# Tuning a nanobody against SirA

The target is SirA, the sporulation inhibitor of replication from Bacillales: MRSYGIYRVKERYQSYIIGRERQLYDLLKKDGRRAVDQQQIHYLCEHLEEELIDSAIISNLERGFTTMEQMDGAYRLTHPVKGSISITLSSHALHVNCDGSRMLDLDLFVALSASDDRFFAIMDDRREWGWLKPVKTADFGFGGETVSL

The starting nanobody: QVQLQESGGGLVQAGESLRLSCAASGGTFSIGGMGWFRQAPGKEREFVASIDLIDGSTYAMDFVKGRFTISRDNSKNTLYLQMNSLKPEDTAVYYCAAVRLWIDPEDLTFYTYWGQGTQVTVSS

The predicted pose of the binder on its target:
Amino acid sequence: MRSYGIYRVKERYQSYIIGRERQLYDLLKKDGRRAVDQQQIHYLCEHLEEELIDSAIISNLERGFTTMEQMDGAYRLTHPVKGSISITLSSHALHVNCDGSRMLDLDLFVALSASDDRFFAIMDDRREWGWLKPVKTADFGFGGETVSL
Amino acid sequence: QVQLQESGGGLVQAGESLRLSCAASGGTFSIGGMGWFRQAPGKEREFVASIDLIDGSTYAMDFVKGRFTISRDNSKNTLYLQMNSLKPEDTAVYYCAAVRLWIDPEDLTFYTYWGQGTQVTVSS
């Protein structure tokens, strides 16, 4: 089972965060989080609206799954071969559990990033992080961390 | 966690110089910026200068530009504030502070870690 926290960086800060992803990871990880860190998270990241998340899941993810259950910002998607995805929405984060194939993770990341390039993921159990859709500013549009590649 | 210790404060005459140091220890790779704040008696703590530890960019308030220089020693995780042409109005407790991301360097509410301060007194 793989667990993620997924955040949406505000547009005005995305360019600044490119190249500083390690520091963003250290801000977002739950270990050693201080009260002042919450203020900086809210300053840098968008409040996640349920409508935005509903739209991404329904438009880009659901059709690949056998069942989807949804209630009050929580989603459970089941695929007969790949396994299951659980998603819980909080004010500034998606809390995700993928149980089964790593294709589940990729399916979700593609679905979220289909219309948005500002999603940033951290793994709860590992020091791994990355943009769901890698974007570079120079002539090479490559970037991101282990989550993208 | 990250600990910050200032040193180099003291009593000096107007026009003289001091160099403040801030030694950072304990997980310092998790911070992206460091800076100096000061607090005079009866005043609110105010921003002086800071540095982005990732790209070396600096920002300082107008009242110290040309007189104060912020710098660092990467090998020892030490931040410096060189203070030249000191004036009596520079008298304050000077605090070292660190932030995870250097985005709004003037906003003290974003600084996660703070030192205990070092007194600077400038006599006429």

The site is mostly helical: SirA's Y13, Y16, I17, L24, Y43 and L44 form a hydrophobic surface, bordered by charged R20, D26, R34 and D37. The nanobody lays CDR3 across it, with CDR1 near D26 and CDR2 at R20. Numbering is sequential along each chain, not an antibody scheme.

All structures and outcomes here are computed, not measured. Each variant builds on, and is compared with, the best design so far; its substitutions carry forward only where stated.

## Variant 1

S30->D changes a CDR1 serine lying against SirA's D26, and L101->Y a CDR3 leucine nestled among its Y16, I17, L24 and L44. At first pass, the pair seems to hurt predicted binding badly. No reliable pose emerges; tyrosine may be too bulky, and aspartate may repel D26.

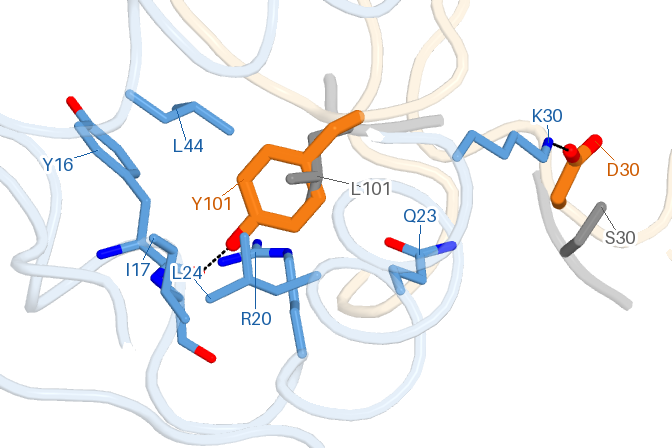
L101->Y and S30->D near SirA's Y16, L24 and K30, with old side chains gray, new ones orange and target residues blue. Throughout, dashed lines are the polar contacts of just the one model drawn; the description keeps to bonds found in a majority of the models.

## Variant 2

F29->S, S30->R and R100->E replace residues touching SirA's R22, D26 and D37, respectively; E106->D changes one with no steady partner. It would seem that they leave predicted affinity far lower. The pose is uncertain, but reversing the charge at 100 plausibly turns a salt bridge into repulsion.

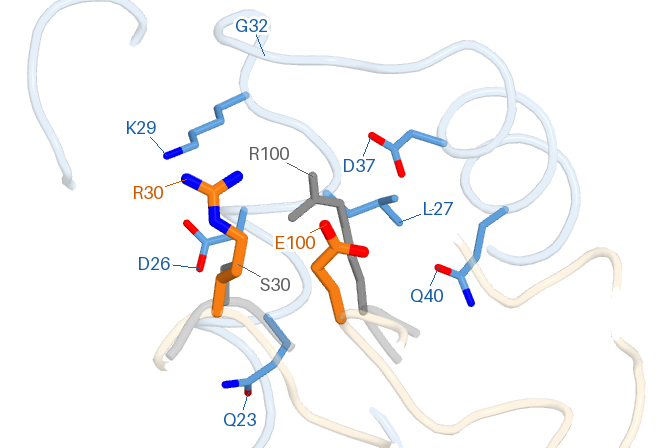
R100->E and S30->R, overlaid on the earlier pose near SirA's D26 and D37.

## Variant 3

F29->S removes a ring from SirA's R22, and L101->I reshapes the central hydrophobic contact. F110->L trims a residue against the target's Q39, Q40 and Y43, and T112->S one against R34, V36 and D37. With these, modelled engagement is enhanced, and all four carry forward.

I101 and L110 retain most of the packing, while S112 hydrogen-bonds to SirA's R34 and D37. The binder's D52 and D104 gain hydrogen bonds to target Y16 and Y43, so perhaps the loops settle better.

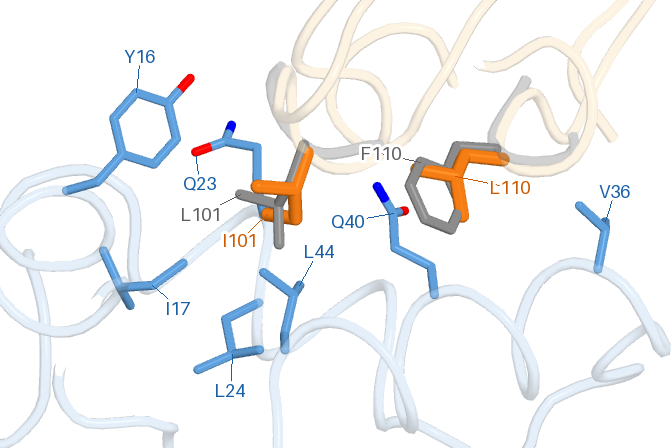
L101->I and F110->L among SirA's Y16, L24, Q40 and L44.

## Variant 4

D52->G removes a CDR2 salt bridge to SirA's R20 and a hydrogen bond to its Y16; Y111->T changes a residue grazing its V36. The effect on the predicted hold: much looser. The binder cannot be placed reliably, and I suspect the missing carboxylate.

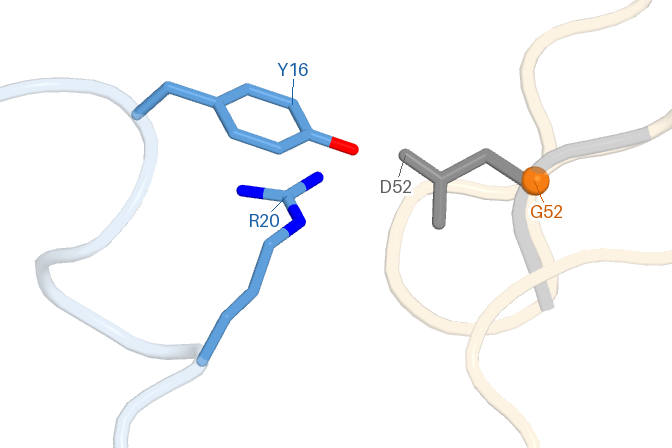
D52->G, overlaid on the earlier pose beside SirA's Y16 and R20.

## Variant 5

D52->P removes the same interactions, while T109->E adds charge at a position brushing SirA's V36 and Q39. A quick look suggests these severely hurt predicted binding. No clear pose results; proline cannot pair with R20 and may also distort CDR2.

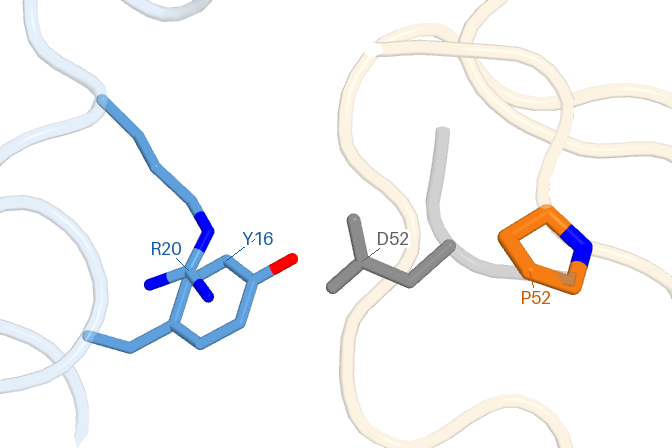
D52->P beside SirA's Y16 and R20.

## Variant 6

S29->G and S30->L replace serines that respectively skim SirA's Q23 and rest on its D26. They appear to leave computed affinity far lower. Without a dependable pose, I can only guess that glycine loosens CDR1 or that leucine suits this polar edge poorly.

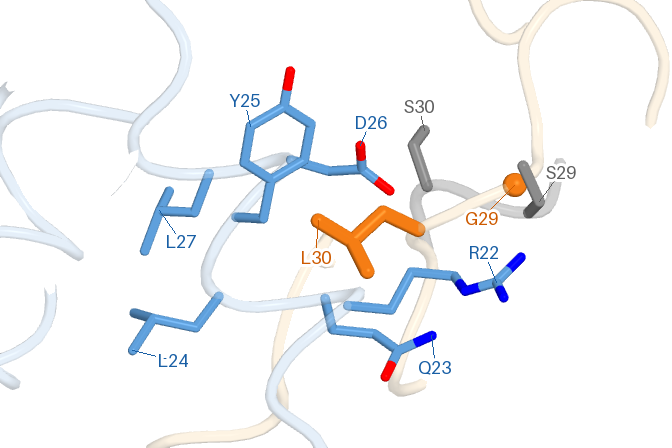
S29->G and S30->L, overlaid on the earlier pose near SirA's Q23 and D26.

## Variant 7

S29->G, S30->Y and D52->P alter contacts around SirA's Q23, D26 and R20, while L110->I rebranches a side chain against its Q40 and Y43. If the binder takes these on, engagement is expected to be greatly impaired. Placement is unresolved, as with both earlier replacements of the binder's D52.

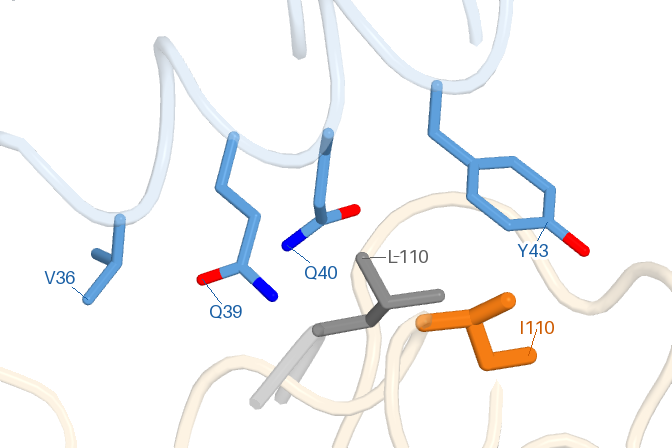
L110->I beside SirA's Q39, Q40 and Y43.

## Variant 8

I54->E puts charge where isoleucine leans on SirA's R20 and Q23; S112->Y enlarges a residue hydrogen-bonded to its R34 and D37. The modelled hold: far looser. No trustworthy pose remains, possibly because tyrosine needs more room than this spot offers.

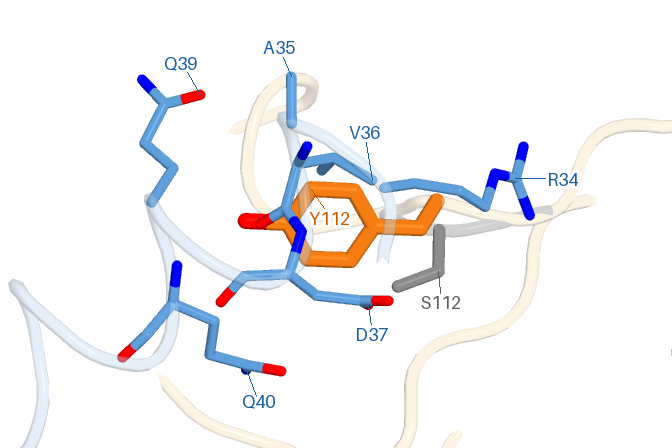
S112->Y, overlaid on the earlier pose near SirA's R34, V36 and D37.

## Variant 9

R100->Y replaces an arginine that touches SirA's L27 and salt-bridges its D37; S112->G removes a hydroxyl bonded to that same aspartate. At first pass, the pair seems to help predicted binding, and both are kept.

Y100 lies against the target's D26, L27 and K30, G112 retains the backbone bond to R34, and the binder's S29 gains a backbone hydrogen bond with Q23. Broader packing by the ring may outweigh the lost polar contacts.

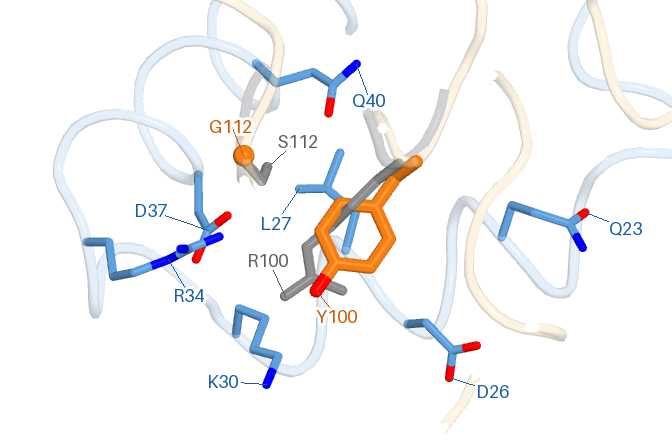
R100->Y and S112->G near SirA's D26, L27, K30 and D37.

## Variant 10

G112->A and Y113->N change residues that meet SirA's R34 through a backbone hydrogen bond and through packing, respectively. It would seem they leave predicted affinity lower. A112 keeps the bond, but N113 hardly reaches R34, so the lost aromatic contact is the likelier cause.

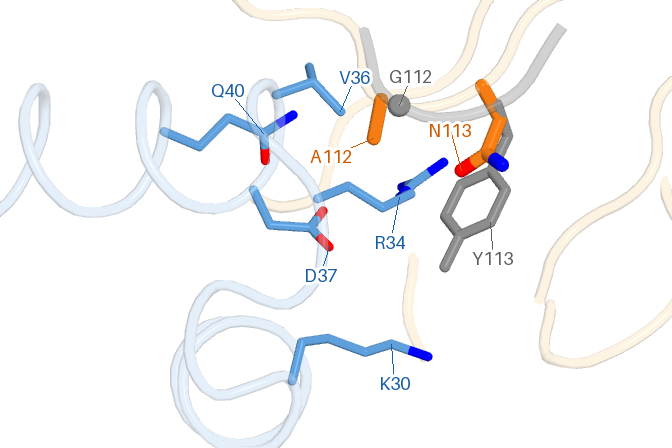
G112->A and Y113->N near SirA's R34 and D37.

## Variant 11

I103->V shortens a side chain among SirA's Y13, Y16 and Y43, and G112->S restores a hydroxyl where the backbone meets its R34. With both, engagement is expected to be enhanced, and they carry forward.

V103 keeps those tyrosines and adds target L44, while S112 regains the hydrogen bond to D37. These gains apparently offset the packing that the binder's I101 and Y113 lose with SirA's I17 and R34.

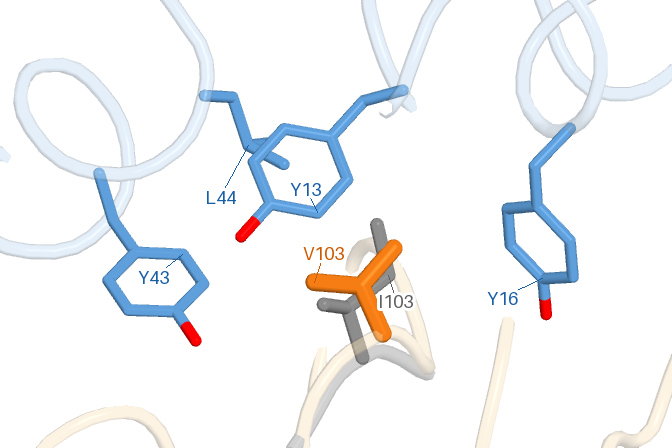
I103->V among SirA's Y13, Y16, Y43 and L44.

## Variant 12

D55->N neutralizes a salt-bridge partner of SirA's R20, and Y100->R removes the ring from its D26 and L27. L110->G strips a side chain from the target's Q40 and Y43, while Y113->R changes one skimming K30 and R34. The predicted hold: much looser. No convincing pose appears, perhaps because several supports go at once.

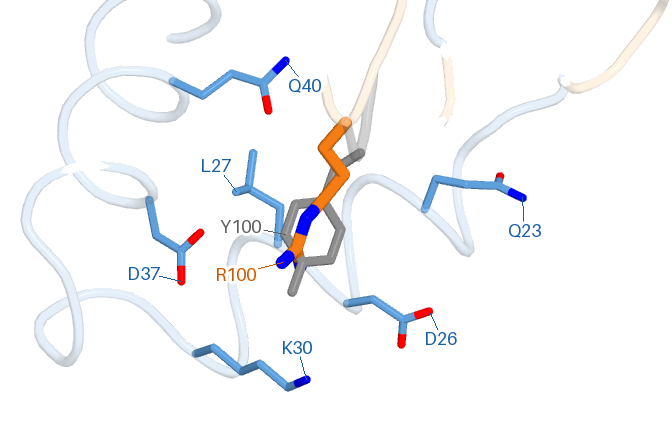
Y100->R near SirA's D26, L27 and D37.

## Variant 13

Y100->T shrinks the residue on SirA's D26 and L27, and S112->L replaces the hydroxyl at its D37 with hydrocarbon. On a quick look, these badly hurt predicted binding. The pose is undetermined; lost packing at 100 and crowding at 112 are both plausible.

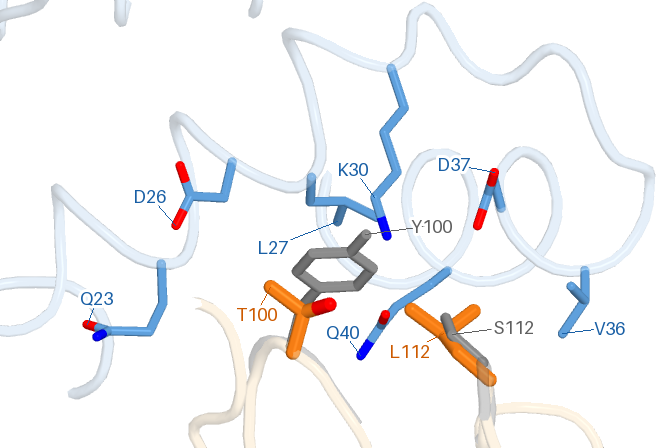
Y100->T and S112->L near SirA's L27, V36 and D37.

## Variant 14

S30->Y and S112->N enlarge serines hydrogen-bonded to SirA's D26 and D37. They appear to leave computed affinity far lower.

Y30 touches D26 without the hydrogen bond. N112 keeps serine's bonds and adds one to target Q40, which loses contact with the binder's L110. These modest shifts do not fully explain so large a drop.

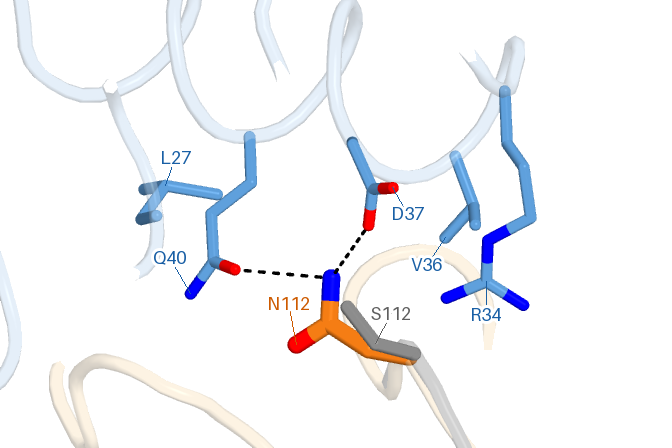
S112->N beside SirA's R34, D37 and Q40.

## Variant 15

S30->D and S112->F replace those same serines. I101->V shortens the residue against SirA's Y16, Q23, L24 and L44, and L110->A the one against its Q40 and Y43. If the binder takes these on, engagement is predicted to be severely impaired.

D30 salt-bridges target K30 but sits near the like-charged D26. V101 loses SirA's Y16 and L24, A110 keeps only its Y43, and F112 trades hydrogen bonds for packing. Repulsion and a thinner hydrophobic core probably both contribute.

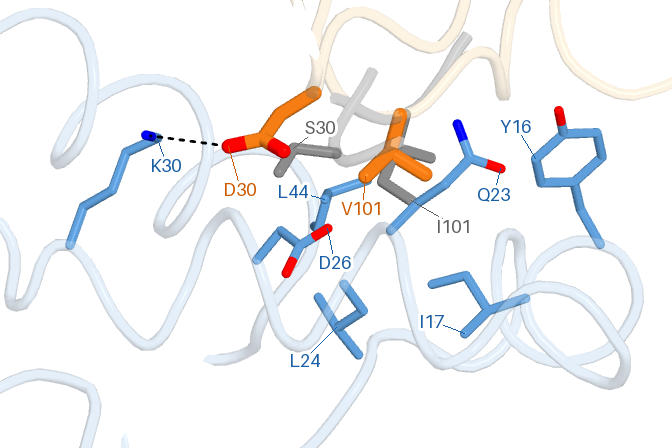
I101->V and S30->D near SirA's Y16, L24, D26 and K30.

## What SirA wants from a binder

The best design overall is variant 11, predicted to bind far better than the start: QVQLQESGGGLVQAGESLRLSCAASGGTSSIGGMGWFRQAPGKEREFVASIDLIDGSTYAMDFVKGRFTISRDNSKNTLYLQMNSLKPEDTAVYYCAAVYIWVDPEDLTLYSYWGQGTQVTVSS

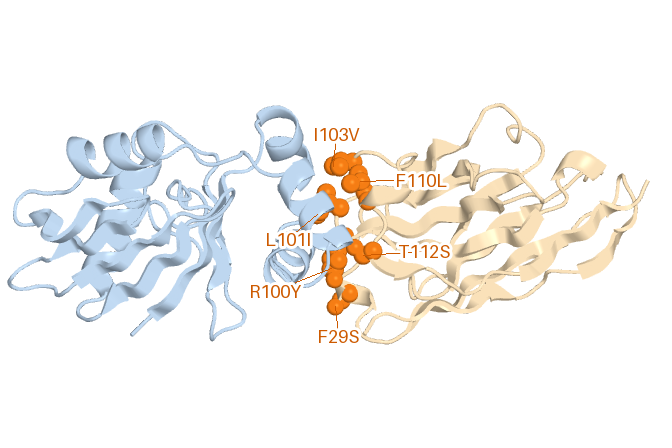
The final complex, with SirA pale blue, the nanobody pale orange and side chains differing from the start as orange spheres.

Its net substitutions are F29->S, R100->Y, L101->I, I103->V, F110->L and T112->S. None is tested alone, so individual roles remain inferences.

The predictions favor medium-sized aliphatic residues in CDR3: I101, V103 and L110 cover SirA's hydrophobic surface around Y16, Y43 and L44. Beside them, they favor tyrosine at 100, against the target's D26 and L27, and the CDR2 aspartates D52 and D55, paired with its R20. At the edges, small serines at 29, 30 and 112 supply hydrogen bonds to SirA's R22, D26 and D37.

They argue against losing the binder's D52, putting bulk or negative charge at 30, placing large residues at 112, or cutting 110 back to alanine or glycine.